A helical tyrosine, part of a hydrophobic patch beside an exposed β-strand, marked the binding site on ribosomal RNA small subunit methyltransferase G from Bacilli.

Target sequence: MTVEWLAEQLKEHNIQLTETQKQQFQTYYRLLVEWNEKMNLTSITDEHDVYLKHFYDSIAPSFYFDFNQPISICDVGAGAGFPSIPLKIMFPQLKVTIVDSLNKRIQFLNHLASELQLQDVSFIHDRAETFGKGVYRESYDVVTARAVARLSVLSELCLPLVKKGGQFVALKSSKGEEELEEANLQLVC

Starting 66-residue minibinder: PEFKKKYKDKKKIIILAYRKDYEREYKKNPKLLDLLKKEPGVSPNSPIEVYEDKKFAFILIAVVYN

Computed backbone of the complex, before any changes:
């Protein structure tokens, strides 16, 4: 069972999944595959690969930073909700905002949040550069991005959203070279 | 943790990667560190910390942003 595999991996980091969280990840996988048939959310649909390359990789920042508190996260260009939605499942106190320029992704995320019964999540259809110039400038404790576009582009989009003393966290996925090439071909919105 | 306390009022850029991906892509090619030094708000003297978690095969790079 792949959710049980995730549970065992997180146990090695002293993180325990509840039965509710296991059900949330199982529902997440099911909805991801279902919606991916209608739109291009991800190139990864194999169940084990989703649990490793999307769920586990998204949770990995928590091995080094304390997310078990009511901090604010803005996730820029999260796509199907990575990394912020797996982090939200693990740490329900988080206040998550996702900014994405593609309305179809926002539609998926709204449906996902309803099915997972997530509280304190906001999904904003906007361009990251516009969002960072408005009232949300320097509003977030953590800003995340998993896209492997050039760091200079990501930091220009993300750092304006970070509070003084906050962090921009750029994640490098276990897919390595293939996602890196895809991100280089996908221009930042 | 001690790095976080020393620079708690500064924005930080955090790069989290698997160690094997870092060694393949960045350690043998120093362009990542050169690119970090070119960012606005990052100077040649900006603090940089590298933490290698050999138990779980992760590497974390933290750069103080001005």
């Amino acid at each position: 069972m792949t959710v049980e595999w995730l549970a065992e991996q997180l146990k090695e980091h002293n993180i325990q999944l509840t039965e509710t969280q296991k059900q949330q990840f199982q529902t997440y996988y099911r909805l991801l595959v279902e919606w991916n048939e209608k739109m291009n959310l991800t190139s990864i649909t194999d169940e084990h690969d989703v649990y490793l390359k999307h769920f586990y990789d998204s949770i990995a920042p928590s091995f080094y930073f304390d997310f078990n508190q009511p901090i604010s996260i803005c996730d820029v260009g999260a796509g199907a909700g990575f990394p912020s939605i797996p982090l939200k499942i693990m740490f329900p106190q988080l206040k998550v905002t996702i900014v994405d320029s593609l309305n179809k992704r926002i539609q998926f995320l709204n449906h996902l949040a309803s099915e997972l019964q997530l509280q304190d999540v906001s999904f904003i259809h906007d361009r990251a550069e516009t969002f960072g110039k408005g009232v949300y400038r320097e509003s977030y404790d953590v800003v995340t991005a998993r896209a492997v576009a050039r760091l200079s582009v990501l930091s220009e989009l993300c750092l304006p959203l970070v509070k003084k003393g906050g962090q921009f966290v750029a994640l490098k996925s276990s897919k390595g070279e293939e996602e890196l090439e895809e991100a280089n071909l996908q221009l930042v919105c | 943790p001690e790095f976080k306390k020393k620079y708690k009022d500064k924005k930080k850029i955090i790069i989290l990667a698997y160690r094997k991906d870092y060694e393949r892509e960045y350690k043998k090619n120093p362009k990542l560190l050169d690119l970090l030094k070119k960012e606005p708000g990052v100077s040649p003297n900006s603090p940089i910390e590298v933490y290698e978690d050999k138990k779980f095969a992760f590497i974390l790079i933290a750069v103080v942003y001005n």

The binder's first strand paired with target residues G166 to K172, while its other strands lay against that tyrosine, Y64. Each round compared a variant with the template, the best design up to that point. All structures and binding outcomes were computational predictions, and none was measured.

Round 1 made E39N+F56L. Binder E39 had hydrogen-bonded to the backbone of target S152, and binder F56 had rested on target E12 and H13. Predicted affinity fell, and the variant could not be placed reliably. The shorter side chains may have lost these contacts, but neither substitution was isolated.

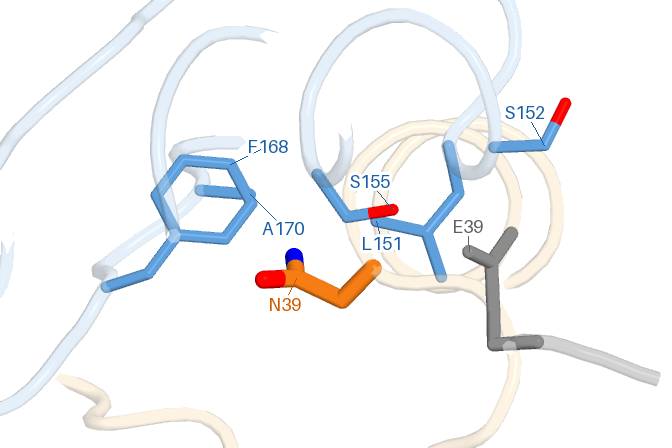
E39N overlaid on the template's pose near target L151 and S152, with the old side chain gray, the new one orange and target residues blue. Each close-up shows one of several predicted models, with close polar atoms joined by dashes; the discussion ignores those that don't recur across predictions.

Round 2 made K11E. This loop lysine had formed a salt bridge with target E138 and hydrogen bonds to the target backbone at L159 and V162. The variant was a poorer predicted binder, with no dependable pose. A carboxylate was probably repelled by E138 and the backbone carbonyls.

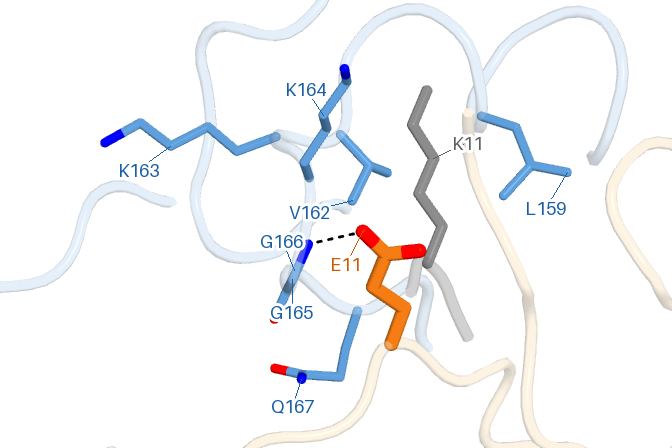
K11E beside target L159, V162 and K163.

Round 3, E25Y+L60A, replaced a glutamate paired with target K172 and a leucine lying against target Y64 and F65. Predicted affinity was essentially unchanged. Binder Y25 met target E181, while binder A60 made no lasting contact, suggesting that the original interactions were dispensable or compensated.

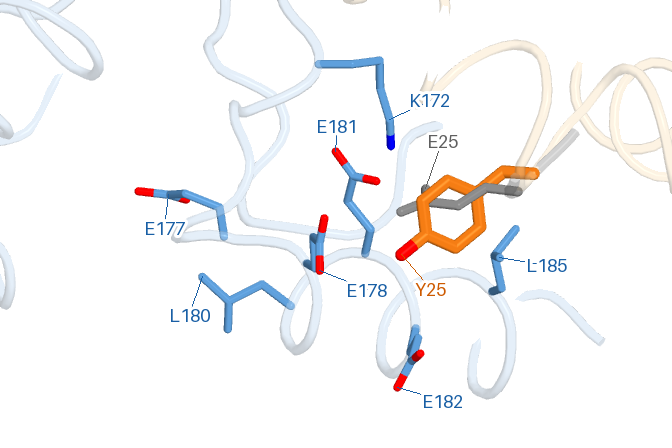
E25Y near target K172 and E181.

Round 4 tested K10E+F58K. Binder K10 had grazed target G165 and G166, and F58, in the third strand, had covered target A60, F63 and Y64. The predicted effect was neutral. The new lysine formed a salt bridge with target D57 as binder Y18 lost its hold there, possibly an even exchange.

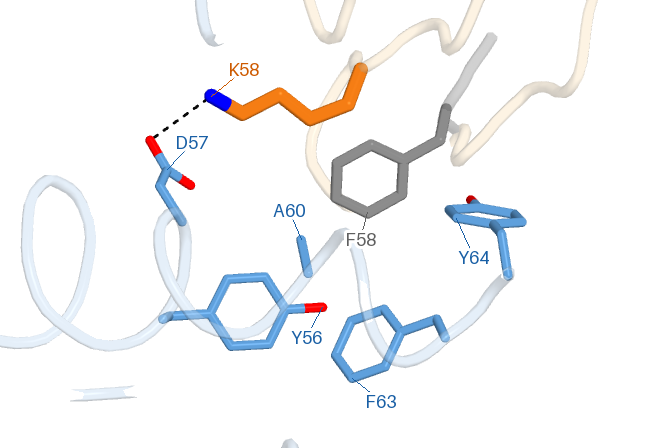
F58K among target D57, A60, F63 and Y64.

Round 5, K11N+A17Q, altered the lysine paired with target E138 and a first-strand alanine touching target K172. The variant scored below the template, and its placement was uncertain. Asparagine may have been too short to reach the target backbone, although A17Q could also have contributed.

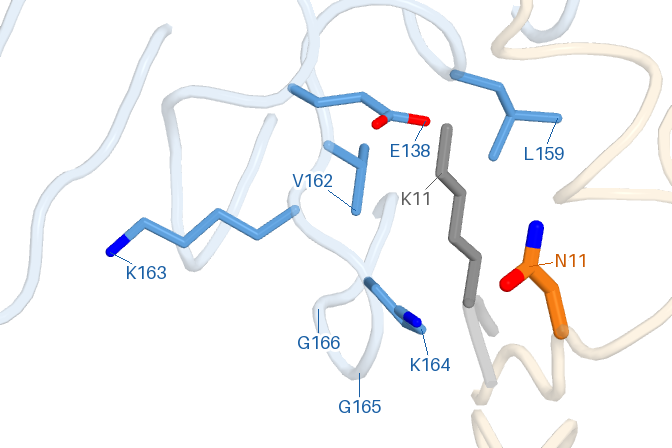
K11N overlaid on the template's pose near target E138, L159 and V162.

Round 6 combined K12A+I14Y+F56R. Binder K12 had touched target Q167, I14 had sat against target F65, Q167 and V169, and F56 had met target E12 and H13. The set was predicted to destabilize the complex and gave no trustworthy pose. Crowding by tyrosine or loss of the ring at position 56 could have been responsible.

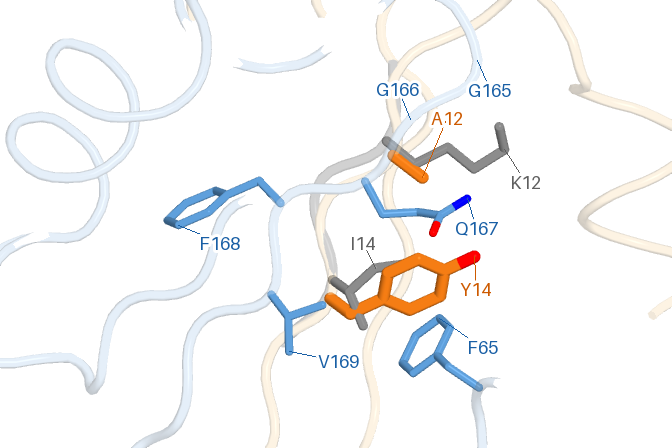
I14Y and K12A near target F65, Q167 and V169.

Round 7 made K10A alone, at the loop position skimming target G165 and G166. Predicted affinity rose sharply, and the variant became the template. Alanine made equally little contact, so its own interactions did not explain the gain. Elsewhere, binder K55 reached target Y56 and D57. Removing a charge near target K163 and K164, or altering the loop's shape, may have helped, though K10E+F58K had brought no benefit.

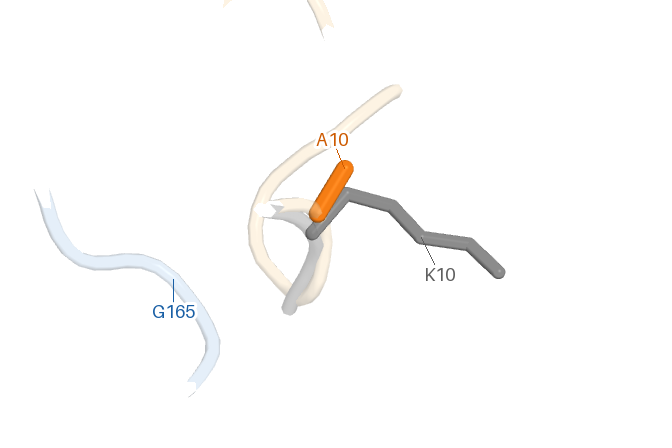
K10A beside target G165.

Round 8 tested K12Q+I14L+D53S. Binder K12 and I14 had paired with the target strand, while D53 had only brushed target H13 and F63. The predicted effect was negative. Strand pairing persisted and binder Q12 hydrogen-bonded to target Q167, but L14 lacked the isoleucine's contact with Q167 and S53 had no stable partner. Losing a strand-favoring β-branched residue at position 14 was one plausible cost.

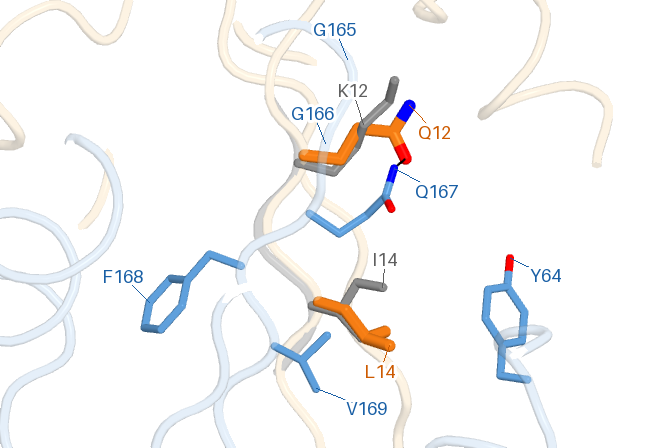
I14L and K12Q near target Y64, Q167 and V169.

Round 9, P40L+F58L, changed a third-helix proline with no persistent target contact and the phenylalanine against target A60 and Y64. The variant was a better predicted binder, and both substitutions were kept. Binder L40 lay against target L151 and made a backbone hydrogen bond to S155, while binder L58 settled on target Y64 and F65. Either the added helix contact or a better hydrophobic fit could have accounted for the gain.

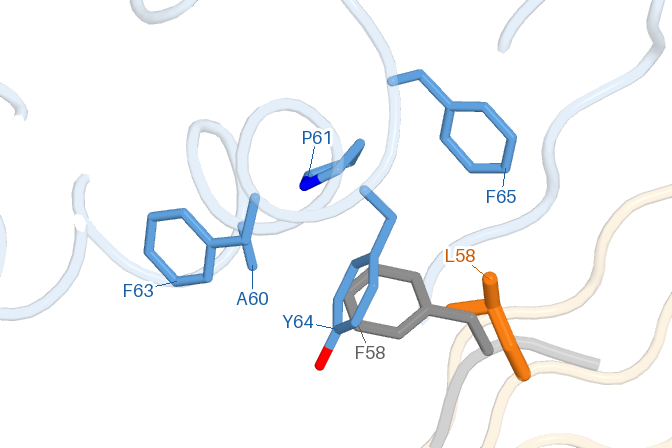
F58L among target A60, Y64 and F65.

Round 10 made K4L+I14V. Binder K4, in the first helix, had scarcely reached target Q167, and I14 had contacted target F65, Q167 and V169. The pair was predicted to stabilize the complex and entered the template. L4 engaged target F65 and Q167, while V14 kept the strand pairing and its contacts with F65 and V169. Together they probably enclosed F65 more fully.

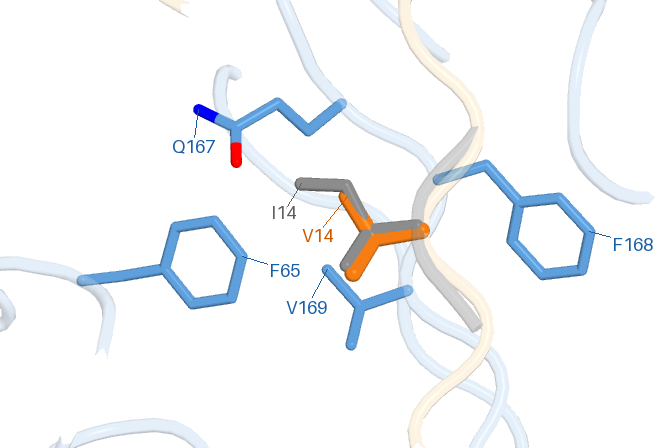
I14V beside target F65, Q167 and V169.

Round 11, K11Q+I13V, replaced the partner of target E138 and an isoleucine resting on target L159 and F168. The variant scored level with the template and was not retained. Binder V13 kept the same neighbors, and Q11 lost the salt bridge but preserved the hydrogen bonds to the target backbone. Those bonds may therefore have mattered more than positive charge.

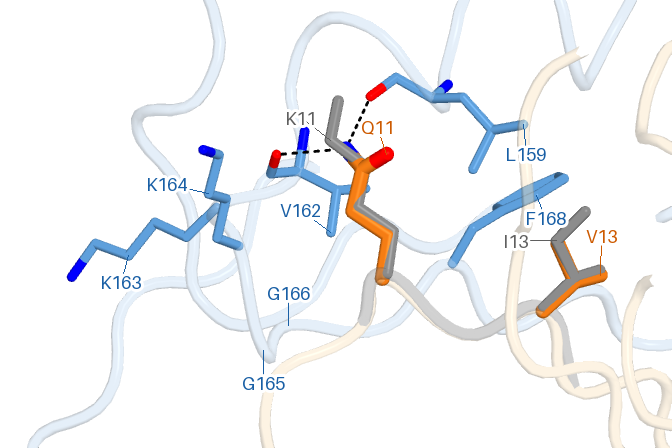
K11Q and I13V near target L159, V162 and F168.

Round 12 combined P1M+A10L+A17M. Binder P1 had lightly touched target Y64, A10 had skirted target G165 and G166, and A17 had met target K172. The variant scored above the template and replaced it. M1 now lay against Y64, whereas L10 and M17 gained no partners. Added nonpolar cover on the tyrosine was a possible reason, though no substitution was tested separately.

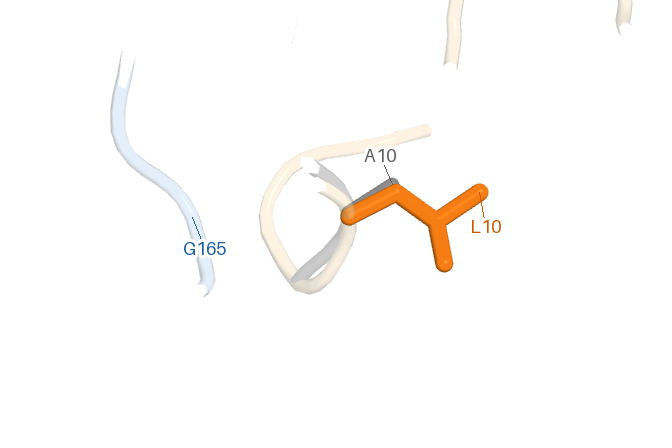
A10L beside target G165.

Round 13 tested D53Y+Y65V. Binder D53 had hydrogen-bonded to target Y64, and binder Y65 had grazed target L159. Predicted affinity held steady, and the template stayed. The new tyrosine still touched Y64 and made a backbone hydrogen bond to it, while the valine had no regular contact, so little appeared to be gained or lost.

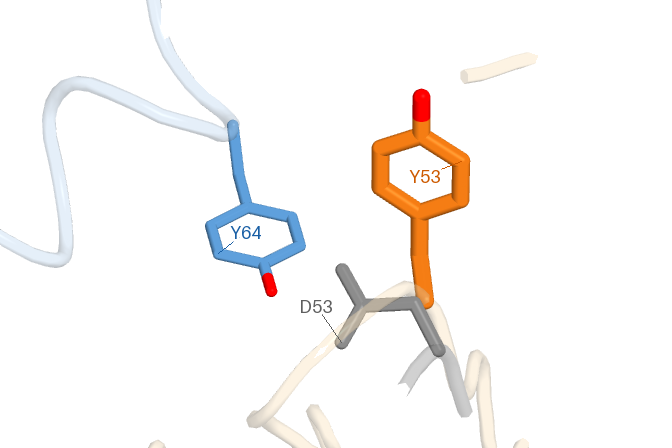
D53Y beside target Y64.

Round 14 made L4F+L16I+E39M. Binder L4 had contacted target F65, L16 had nestled among target A60, P61, Y64 and L171, and E39 had held target L151 and S152. The predicted effect was neutral, leaving the template in place. F4 added target Q167, I16 kept the strand pairing and touched target P61 and V169, and M39 made only glancing contact. Gains and losses may have cancelled.

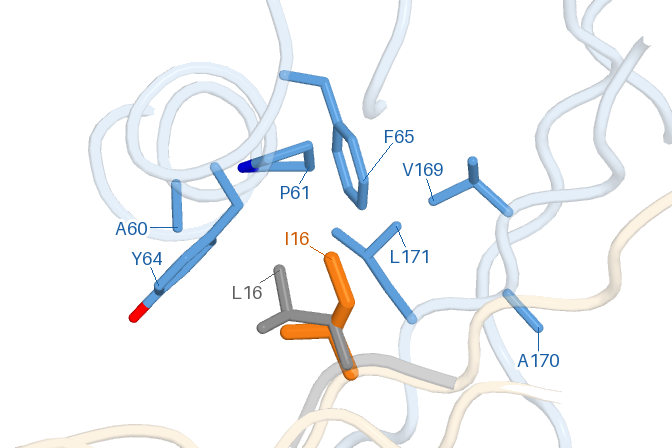
L16I among target P61, Y64, V169 and L171.

Round 15, L16F+D53E, changed the same leucine and the aspartate bonded to target Y64. The variant was a comparable predicted binder and was set aside. Binder F16 retained target A60, P61 and Y64, and E53 touched Y64 without the hydrogen bond. The pocket apparently accepted several hydrophobic shapes.

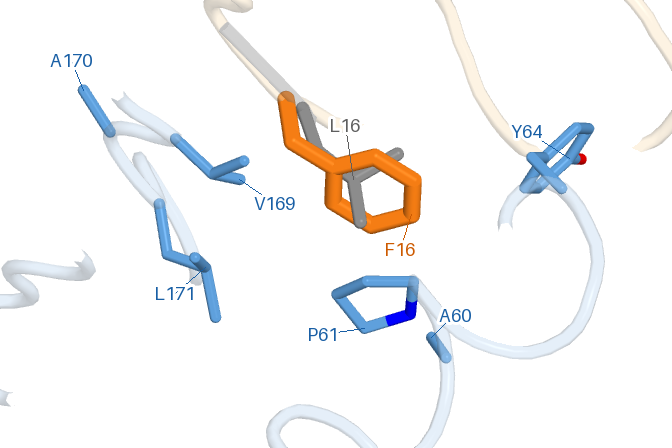
L16F among target A60, P61 and Y64.

Round 16 tested D9G+F56Y. Binder D9 had brushed target K164 and G165, while binder F56 now lay across target Y56, A60, F63 and Y64. Predicted affinity was about the same, and neither substitution was kept. G9 remained peripheral. The new tyrosine gained a hydrogen bond to target D57 and lost Y64, with its ring probably preserving most of the packing.

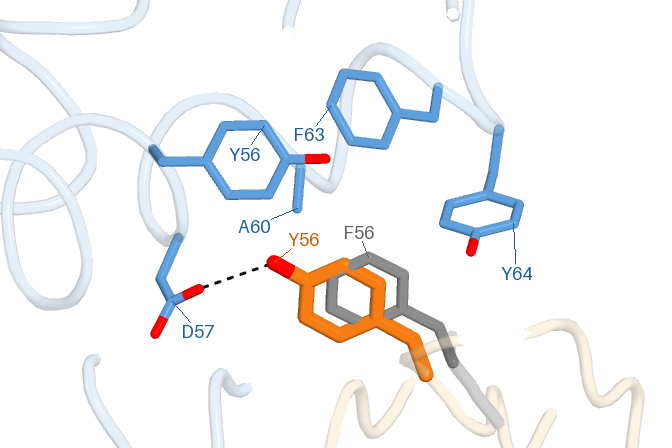
Binder F56Y near target Y56, D57, A60 and F63.

Round 17, L4M+E39P, replaced the leucine on target F65 and the glutamate bonded to the backbone of target L151. The variant scored on a par with the template, which was retained. Binder M4 still met F65, and P39 only skimmed target S152, suggesting that the glutamate's hydrogen bond was dispensable in this template.

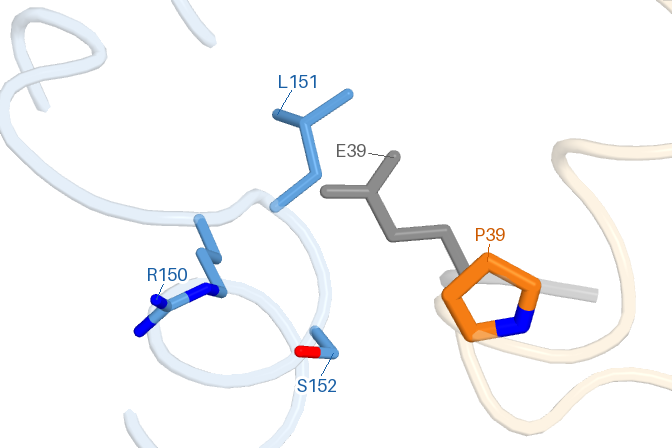
E39P near target R150, L151 and S152.

The best design came from round 12. It differed from the start by P1M+K4L+K10L+I14V+A17M+P40L+F58L and was a far better predicted binder, with a confidently modelled interface.

Final sequence: MEFLKKYKDLKKIVILMYRKDYEREYKKNPKLLDLLKKELGVSPNSPIEVYEDKKFALILIAVVYN

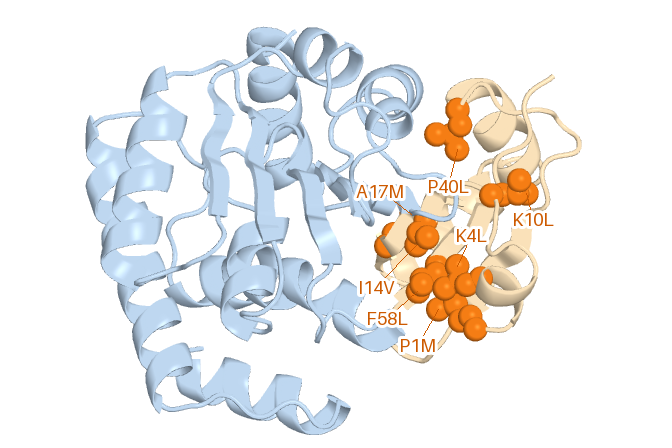
The final complex, with the target pale blue, the binder pale orange and side chains that differ from the start as orange spheres.

Overall, the predictions favored a binder strand paired with target G166 to K172 through positions 12, 14 and 16, with nonpolar side chains surrounding target Y64 and F65. On the binder, this meant a compact β-branched residue at 14, a hydrophobic residue at 16, an aromatic ring at 56, and a long hydrogen-bond donor at 11, lysine or glutamine, to reach the target backbone at L159 and V162. An uncharged residue at 10 gave the clearest gain. Nonpolar residues at binder positions 1, 4, 17, 40 and 58 were also favored, although only in combinations. The predictions argued against an acid at 11 and, less certainly because other substitutions accompanied them, against asparagine at 11, tyrosine or leucine at 14, and leucine or arginine at 56.